The target was the multi-ubiquitin domain-containing protein from Burkholderia ubonensis.

Target sequence: MDEQQVVDVAGGNEHHPVSIAVEVNDERVVLNERRVTGSQIKATAIAQAVPIQLSFQLILKRPGEASKVIGDDEAVTVHDGMVFKAIPADDNS

Starting nanobody, numbered sequentially along the chain: EVQLVESGGGLVQAGGSLRLSCVASGIKIGNRLTAWYRQPPGNERDWVATIFKDFTNYADSVKGRFTVSRDNAKNTLYLQMNSLEPEDTATYYCWDFAEDIWGQGTLVTVSS

In silico complex, binder last:
Amino acid sequence: MDEQQVVDVAGGNEHHPVSIAVEVNDERVVLNERRVTGSQIKATAIAQAVPIQLSFQLILKRPGEASKVIGDDEAVTVHDGMVFKAIPADDNS
Amino acid sequence: EVQLVESGGGLVQAGGSLRLSCVASGIKIGNRLTAWYRQPPGNERDWVATIFKDFTNYADSVKGRFTVSRDNAKNTLYLQMNSLEPEDTATYYCWDFAEDIWGQGTLVTVSS
């Protein structure tokens, strides 16, 4: 854990910030932290023009596994290429 | 009535710094999802930075140079812009997600 453990917050210093690209509803969303909550993923997606609401249910799609519902306060370690779906929380399908 | 009012824009030389302010009334900014956007001349409005509770996130083009913050006592959102480049020339807007409102914008011009 070499560079992640020594990365400093820098205002204008030469520094390679964390940048992790995930998908939310088939849209590319970039996160600047490796550990984020479900609500933070949704807030980031909203700011990057994904047409969802903070009240939507966030679901992590996992190849070969059942999908996982991510709680608003549940922390997730994110990696490039992770795929999320955000769906309205109050509707039956 | 909910309002957002930006200020602090102006003309600055490349390499310089500016701090923008967005004063809110009718809401408390503290925990809300709020953001800064910018609209370069002749272009669409681009996302710049987000603050939501204690979480911040930045567009790649400004990360490491810009810092978003807030002062809850003044109900004000800030954007500290360092190492400004001519490409940062734009009208900067603050935005509140829940009310879906924008400020009037403040113009930043970065000259070489």

All structures and binding effects here were computed, not measured.

## Design 1

The binder mutations L33F, F52W, F55L and Y58R were predicted to reduce affinity sharply from the starting design. L33 in CDR1 and F52 in CDR2 had both rested against target A43 and L54, so enlarging them may have crowded that patch. The variant could not be placed reliably.

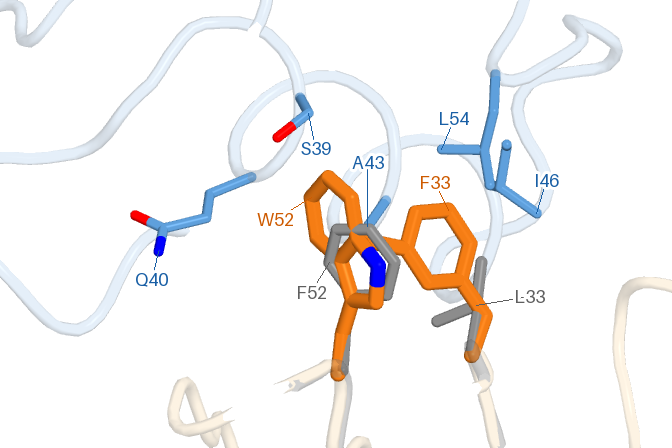
L33F and F52W overlaid on the earlier pose by target A43, I46 and L54, with old side chains gray, new ones orange and target residues blue. Here and below, any dashes link polar atoms that lie close in one sampled model; a bond that most other predictions lack is treated as absent in the text.

## Design 2

With L33F, T50N, F55V and W95Q, the modelled complex seemed far more loosely bound. Binder T50 had touched target A47, and W95 in CDR3 had covered I46. Polar amides probably suited these nonpolar helix residues poorly, though no dependable pose emerged to show it.

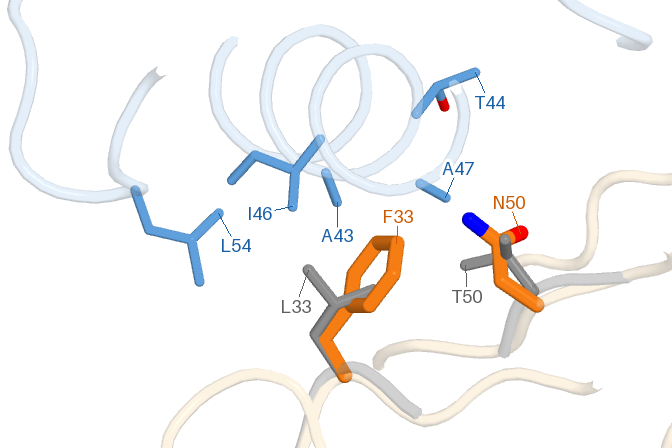
L33F and T50N on the earlier pose, beside target A43, I46 and A47.

## Design 3

For F52Y, predicted binding deteriorated relative to the running best. The mutation added a hydroxyl to the ring lying against target S39, A43 and L54. The new pose was uncertain, leaving the loss unexplained.

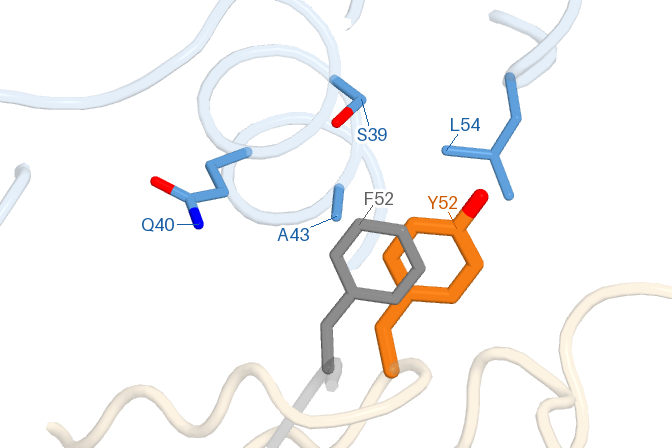
F52Y beside target S39, Q40, A43 and L54.

## Design 4

The F55N and F97W variant was predicted to be severely impaired in binding. Binder F55 had lain across target E33, V36 and Q40, and F97 in CDR3 against I46, Q53 and L54. Losing one ring or enlarging the other could have hurt, but the new contacts were unresolved.

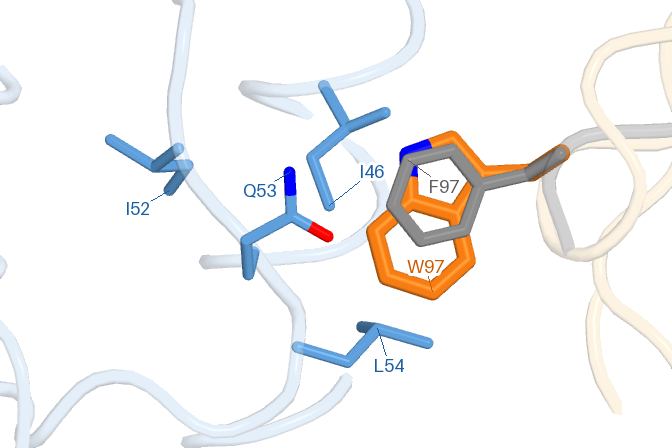
F97W on the earlier pose, near target I46, Q53 and L54.

## Design 5

Where L33I and Y58H were made, computed affinity slipped. Binder Y58 had hydrogen-bonded to target N32 through its backbone, which histidine could also do in principle. Isoleucine branches nearer the backbone than leucine and may have fitted target A43, I46 and L54 less well, although its placement was doubtful.

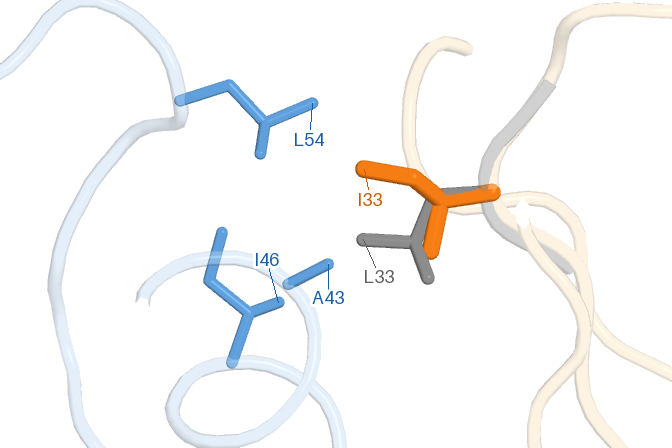
L33I on the earlier pose, beside target A43, I46 and L54.

## Design 6

F52G with F97L was predicted to reduce affinity greatly against the running best. Both binder rings had touched target L54. Glycine has no side chain and leucine lacks a flat face, so lost packing was a plausible cause. No trustworthy pose resulted.

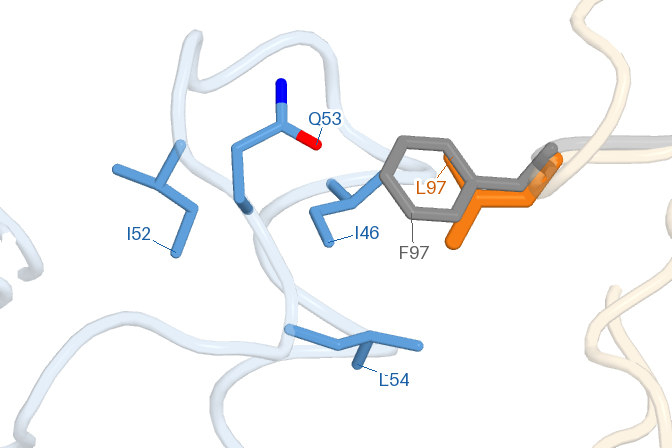
F97L on the earlier pose, near target I46, Q53 and L54.

## Design 7

With T50W and F97V, the complex seemed much more loosely bound in the prediction. Its geometry was unsettled, but tryptophan may have been too bulky where threonine met target A47, and valine too short to span I46 and L54.

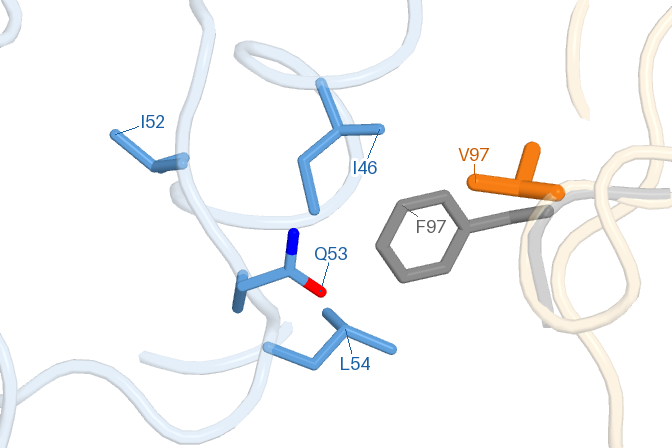
F97V on the earlier pose, near target I46, Q53 and L54.

## Design 8

For N57Q in CDR2, predicted binding improved. Asparagine had hydrogen-bonded to the target backbone at V30 and N32. Glutamine gave up the V30 bond, kept the bond and packing at N32, and also touched helix residue T44, probably thanks to its extra methylene. This became the running best.

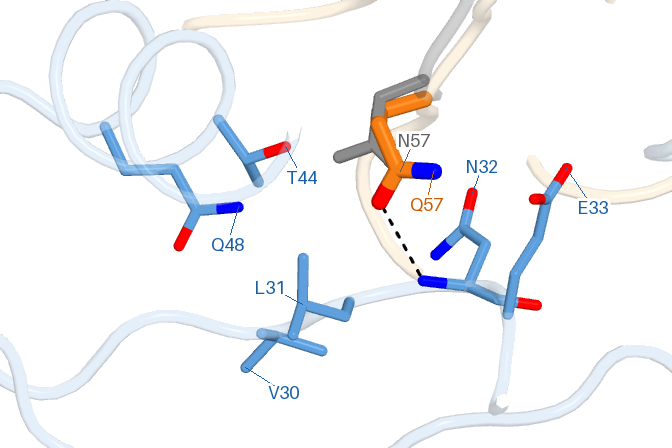
N57Q among target V30, N32 and T44.

## Design 9

The L33Q, T56Y, Y58Q and W95F variant was heavily impaired in computed binding. Binder L33 and W95 had both met target I46, while T56 had no consistent partner. A polar residue and a smaller ring may have weakened that hydrophobic patch, though the pose was too uncertain to tell.

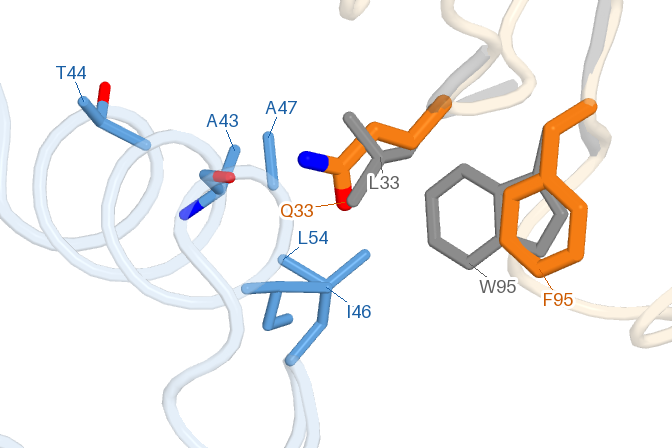
L33Q and W95F on the earlier pose, beside target A43, I46 and L54.

## Design 10

Where L33H and F97Y were made, predicted affinity fell steeply. Both original side chains had touched target I46 and L54, and both replacements added polarity there. Without a credible pose, the contacts could not explain the loss.

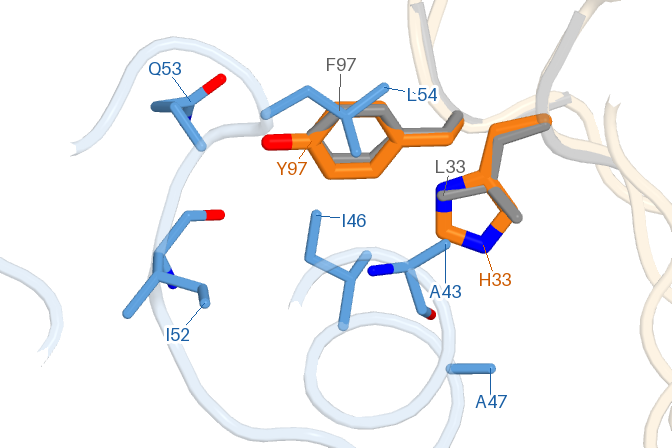
L33H and F97Y on the earlier pose, near target A43, I46 and L54.

## Design 11

F55L, Q57N, Y58N and F97Y were together predicted to reduce affinity. Binder L55 kept the partners of F55, and N58 kept the backbone bond to target N32. Y97 lost contact with target Q53 but gained a hydrogen bond to the L54 backbone. N57 left target N32 and bonded to T44 instead. That shift, or the smaller side chain at 55, may have been costly.

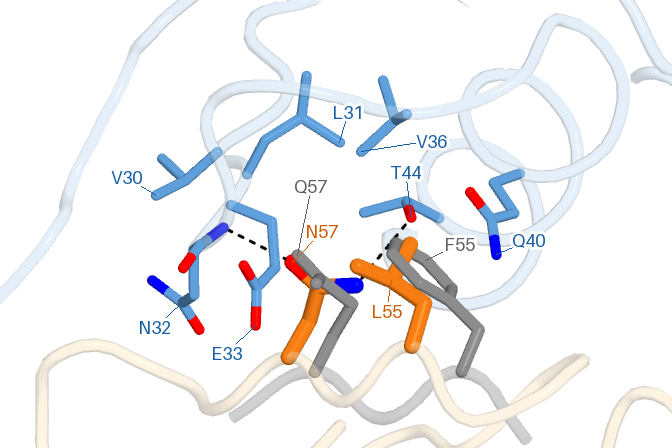
Q57N and F55L among target N32, E33, V36, Q40 and T44.

## Design 12

With F97I alone, the modelled complex seemed far more loosely bound. Isoleucine is hydrophobic too, so the loss suggested that target I46, Q53 and L54 favored the reach and flat shape of a ring. The variant's own contacts could not be established.

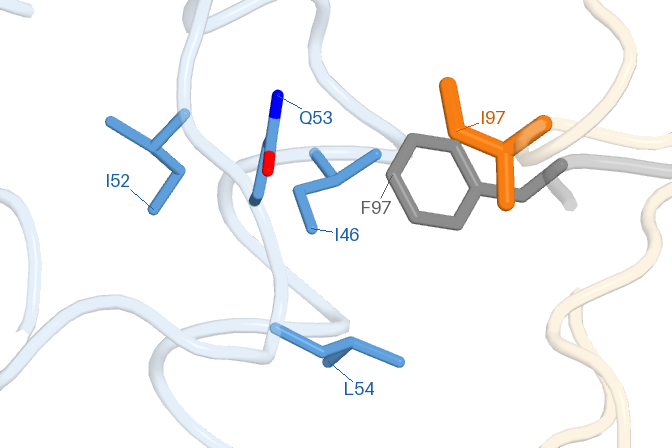
F97I beside target I46, Q53 and L54.

## Design 13

For F52L, F55Q, W95Y and F97Q, predicted binding deteriorated badly. The mutations removed or shrank binder rings that had faced target V36, A43, I46 and L54. Reduced hydrophobic burial was a likely cause, although no reliable arrangement was found.

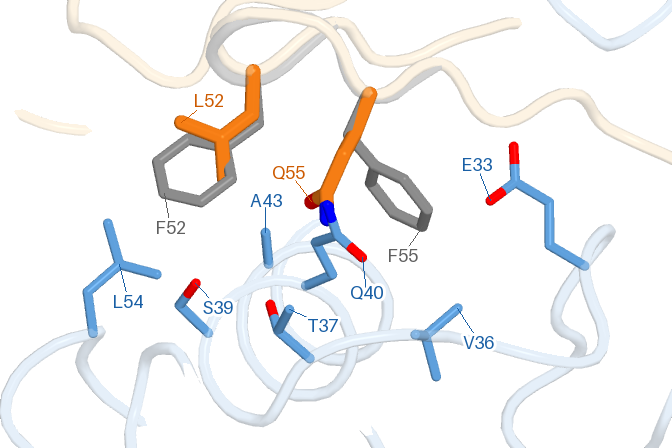
F52L and F55Q on the earlier pose, near target V36, Q40, A43 and L54.

## Design 14

The F52Y variant, now carrying Q57, was essentially unchanged in predicted binding. Tyrosine kept the contacts with target S39, A43 and L54. Elsewhere, binder D60 gained a hydrogen bond to target S19, and binder K63 came against N32. The same mutation had hurt in design 3, so its effect appeared to depend on the background. The running best stayed as it was.

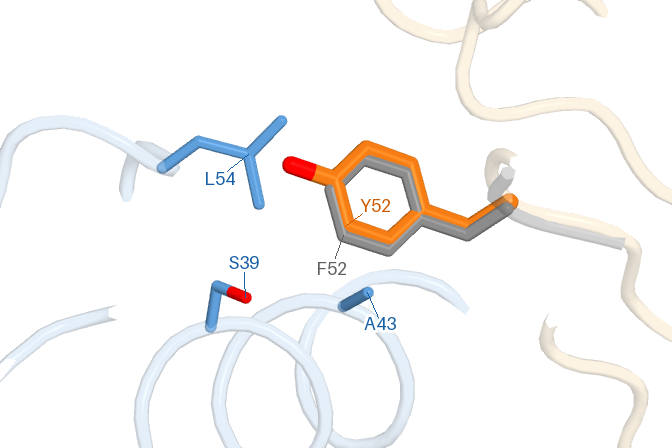
F52Y beside target S39, A43 and L54.

## Design 15

Where F52Y and F97Y were made together, predicted affinity climbed sharply, and both were carried forward. Binder Y52 kept the partners of F52. Y97 lost target Q53 but stayed against I46 and L54, and added a hydrogen bond to the L54 backbone.

Comparison with design 14 pointed to F97Y, at least alongside Y52. Tyrosine probably suited this loop because it preserved the ring while offering a hydroxyl to an available backbone group. It had not been enough among the other mutations of designs 10 and 11.

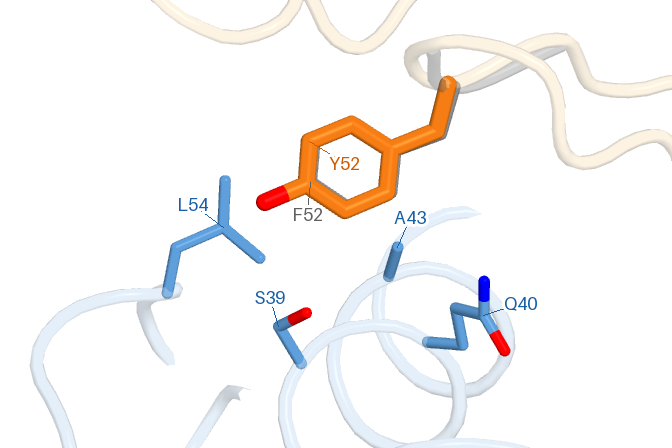
F52Y near target S39, Q40, A43 and L54.

## Design 16

K28N, T34M, T50M and A98E were predicted to enhance affinity, and all joined the running best. Binder T50 had touched only target A47, whereas the longer, flexible methionine lay along A43, T44 and A47. Binder L33 meanwhile lost touch with target L54.

Positions 28 and 34 in CDR1 and 98 in CDR3 made no lasting target contact before or after. Fuller coverage of the helix by M50 was therefore the simplest explanation, though no variant isolated it.

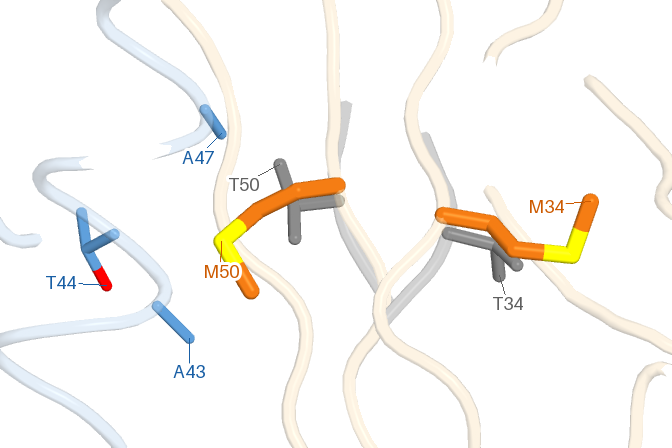
T50M and T34M, with target A43, T44 and A47.

## Design 17

With Y52F and F55N, the computed complex seemed much more loosely bound. Binder F52 kept the tyrosine's partners and added target Q40. N55 hydrogen-bonded to target E33 and still touched Q40, but lost V36. The new bond probably could not replace the ring's nonpolar contact, although losing the hydroxyl at 52 may also have mattered.

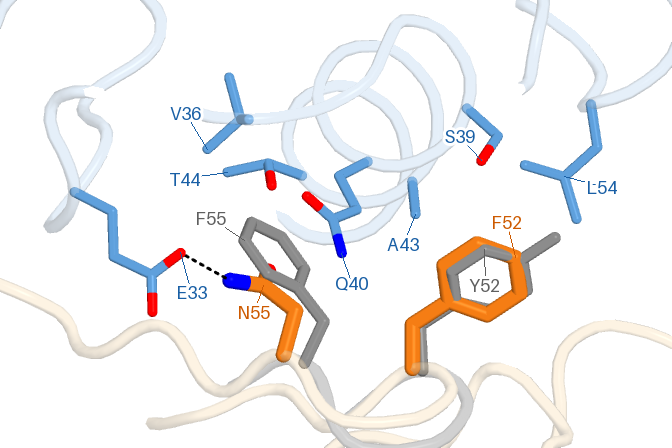
Y52F and F55N among target E33, V36, Q40, A43 and L54.

## Design 18

For M50T, Q57N, Y97N and E98K, predicted binding deteriorated severely. Binder T50 retreated to target A47 alone. N57 only grazed target N32 and T44, and N97 only grazed I46 and L54, with neither bonding to the target backbone. Binder D60 also lost its bond to S19, while K98 remained without a steady partner. The shorter side chains apparently lacked the necessary reach.

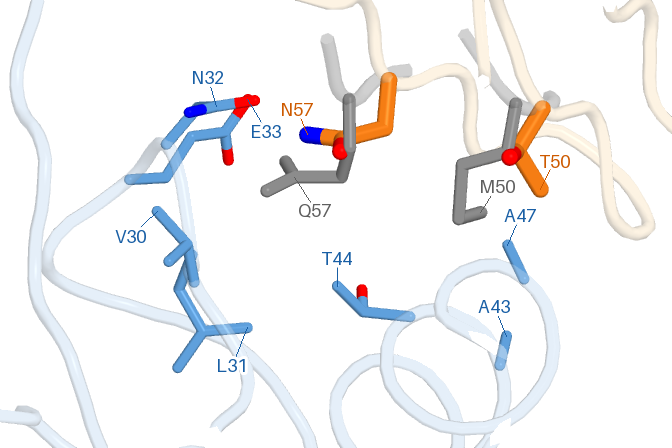
Q57N and M50T near target N32, A43, T44 and A47.

## Design 19

The M50H and Q57D variant was strongly impaired in predicted binding. The contacts alone did not explain this. Binder H50 kept the helix contacts and added a hydrogen bond to target T44. D57 touched target L31 and N32, kept the N32 backbone bond and bonded to its side chain too. Stripping water from a polar ring and a charged carboxylate may have cost more than those bonds returned.

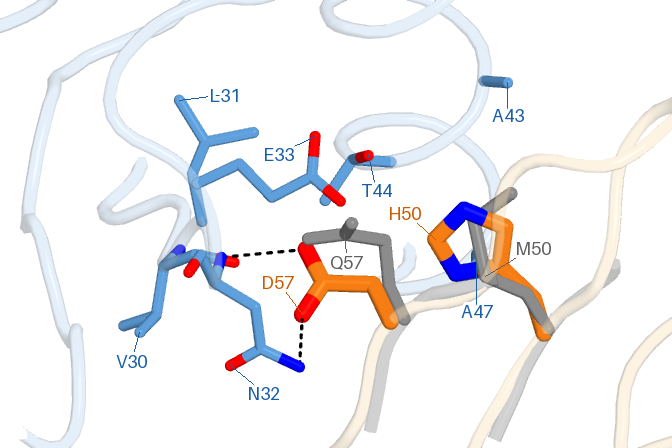
Q57D and M50H among target L31, N32, A43, T44 and A47.

## The best design and what the target favored

Design 16 was the best overall and was predicted to bind far better than the start, with a confidently modelled interface. It carried K28N, T34M, T50M, F52Y, N57Q, F97Y and A98E.

Final sequence: EVQLVESGGGLVQAGGSLRLSCVASGINIGNRLMAWYRQPPGNERDWVAMIYKDFTQYADSVKGRFTVSRDNAKNTLYLQMNSLEPEDTATYYCWDYEEDIWGQGTLVTVSS

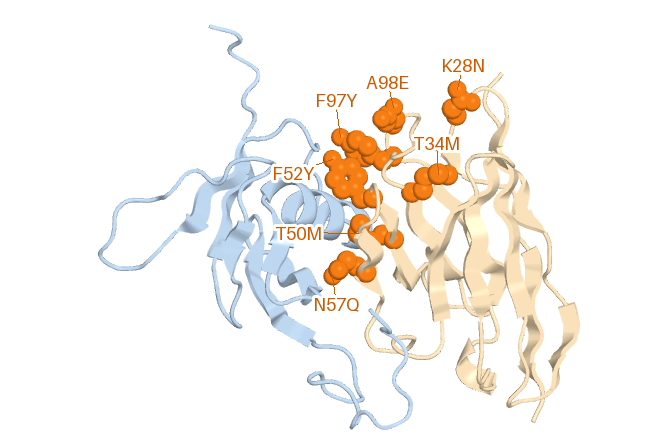
The final complex, with the target pale blue, the binder pale orange and side chains that differ from the start as orange spheres.

The predictions favored nonpolar and aromatic coverage of the target helix from S39 to Q48 and of nearby V36 and L54, secured by hydrogen bonds to the target backbone. The clearest preferences were tyrosine at binder position 97, reaching the backbone of target L54, and glutamine at 57, reaching that of N32.

The best binder also had methionine at 50 along the helix, tyrosine at 52 against A43 and L54, and phenylalanine at 55 over V36, with leucine at 33 and tryptophan at 95 covering I46. Every design that altered 33, 55 or 95 fared worse, though always with other mutations present. Binder Y58 bonded through its backbone, and framework residues Y37, W47, D60 and K63 made further contacts but were never varied.

The predictions argued against replacing the ring at 97 with an aliphatic or small polar side chain. Combined mutations also cautioned against removing the rings at 52 and 55, shortening 50 and 57, or putting histidine at 50 with aspartate at 57. Added hydrogen bonds seemed most useful when the nonpolar contact around them was preserved.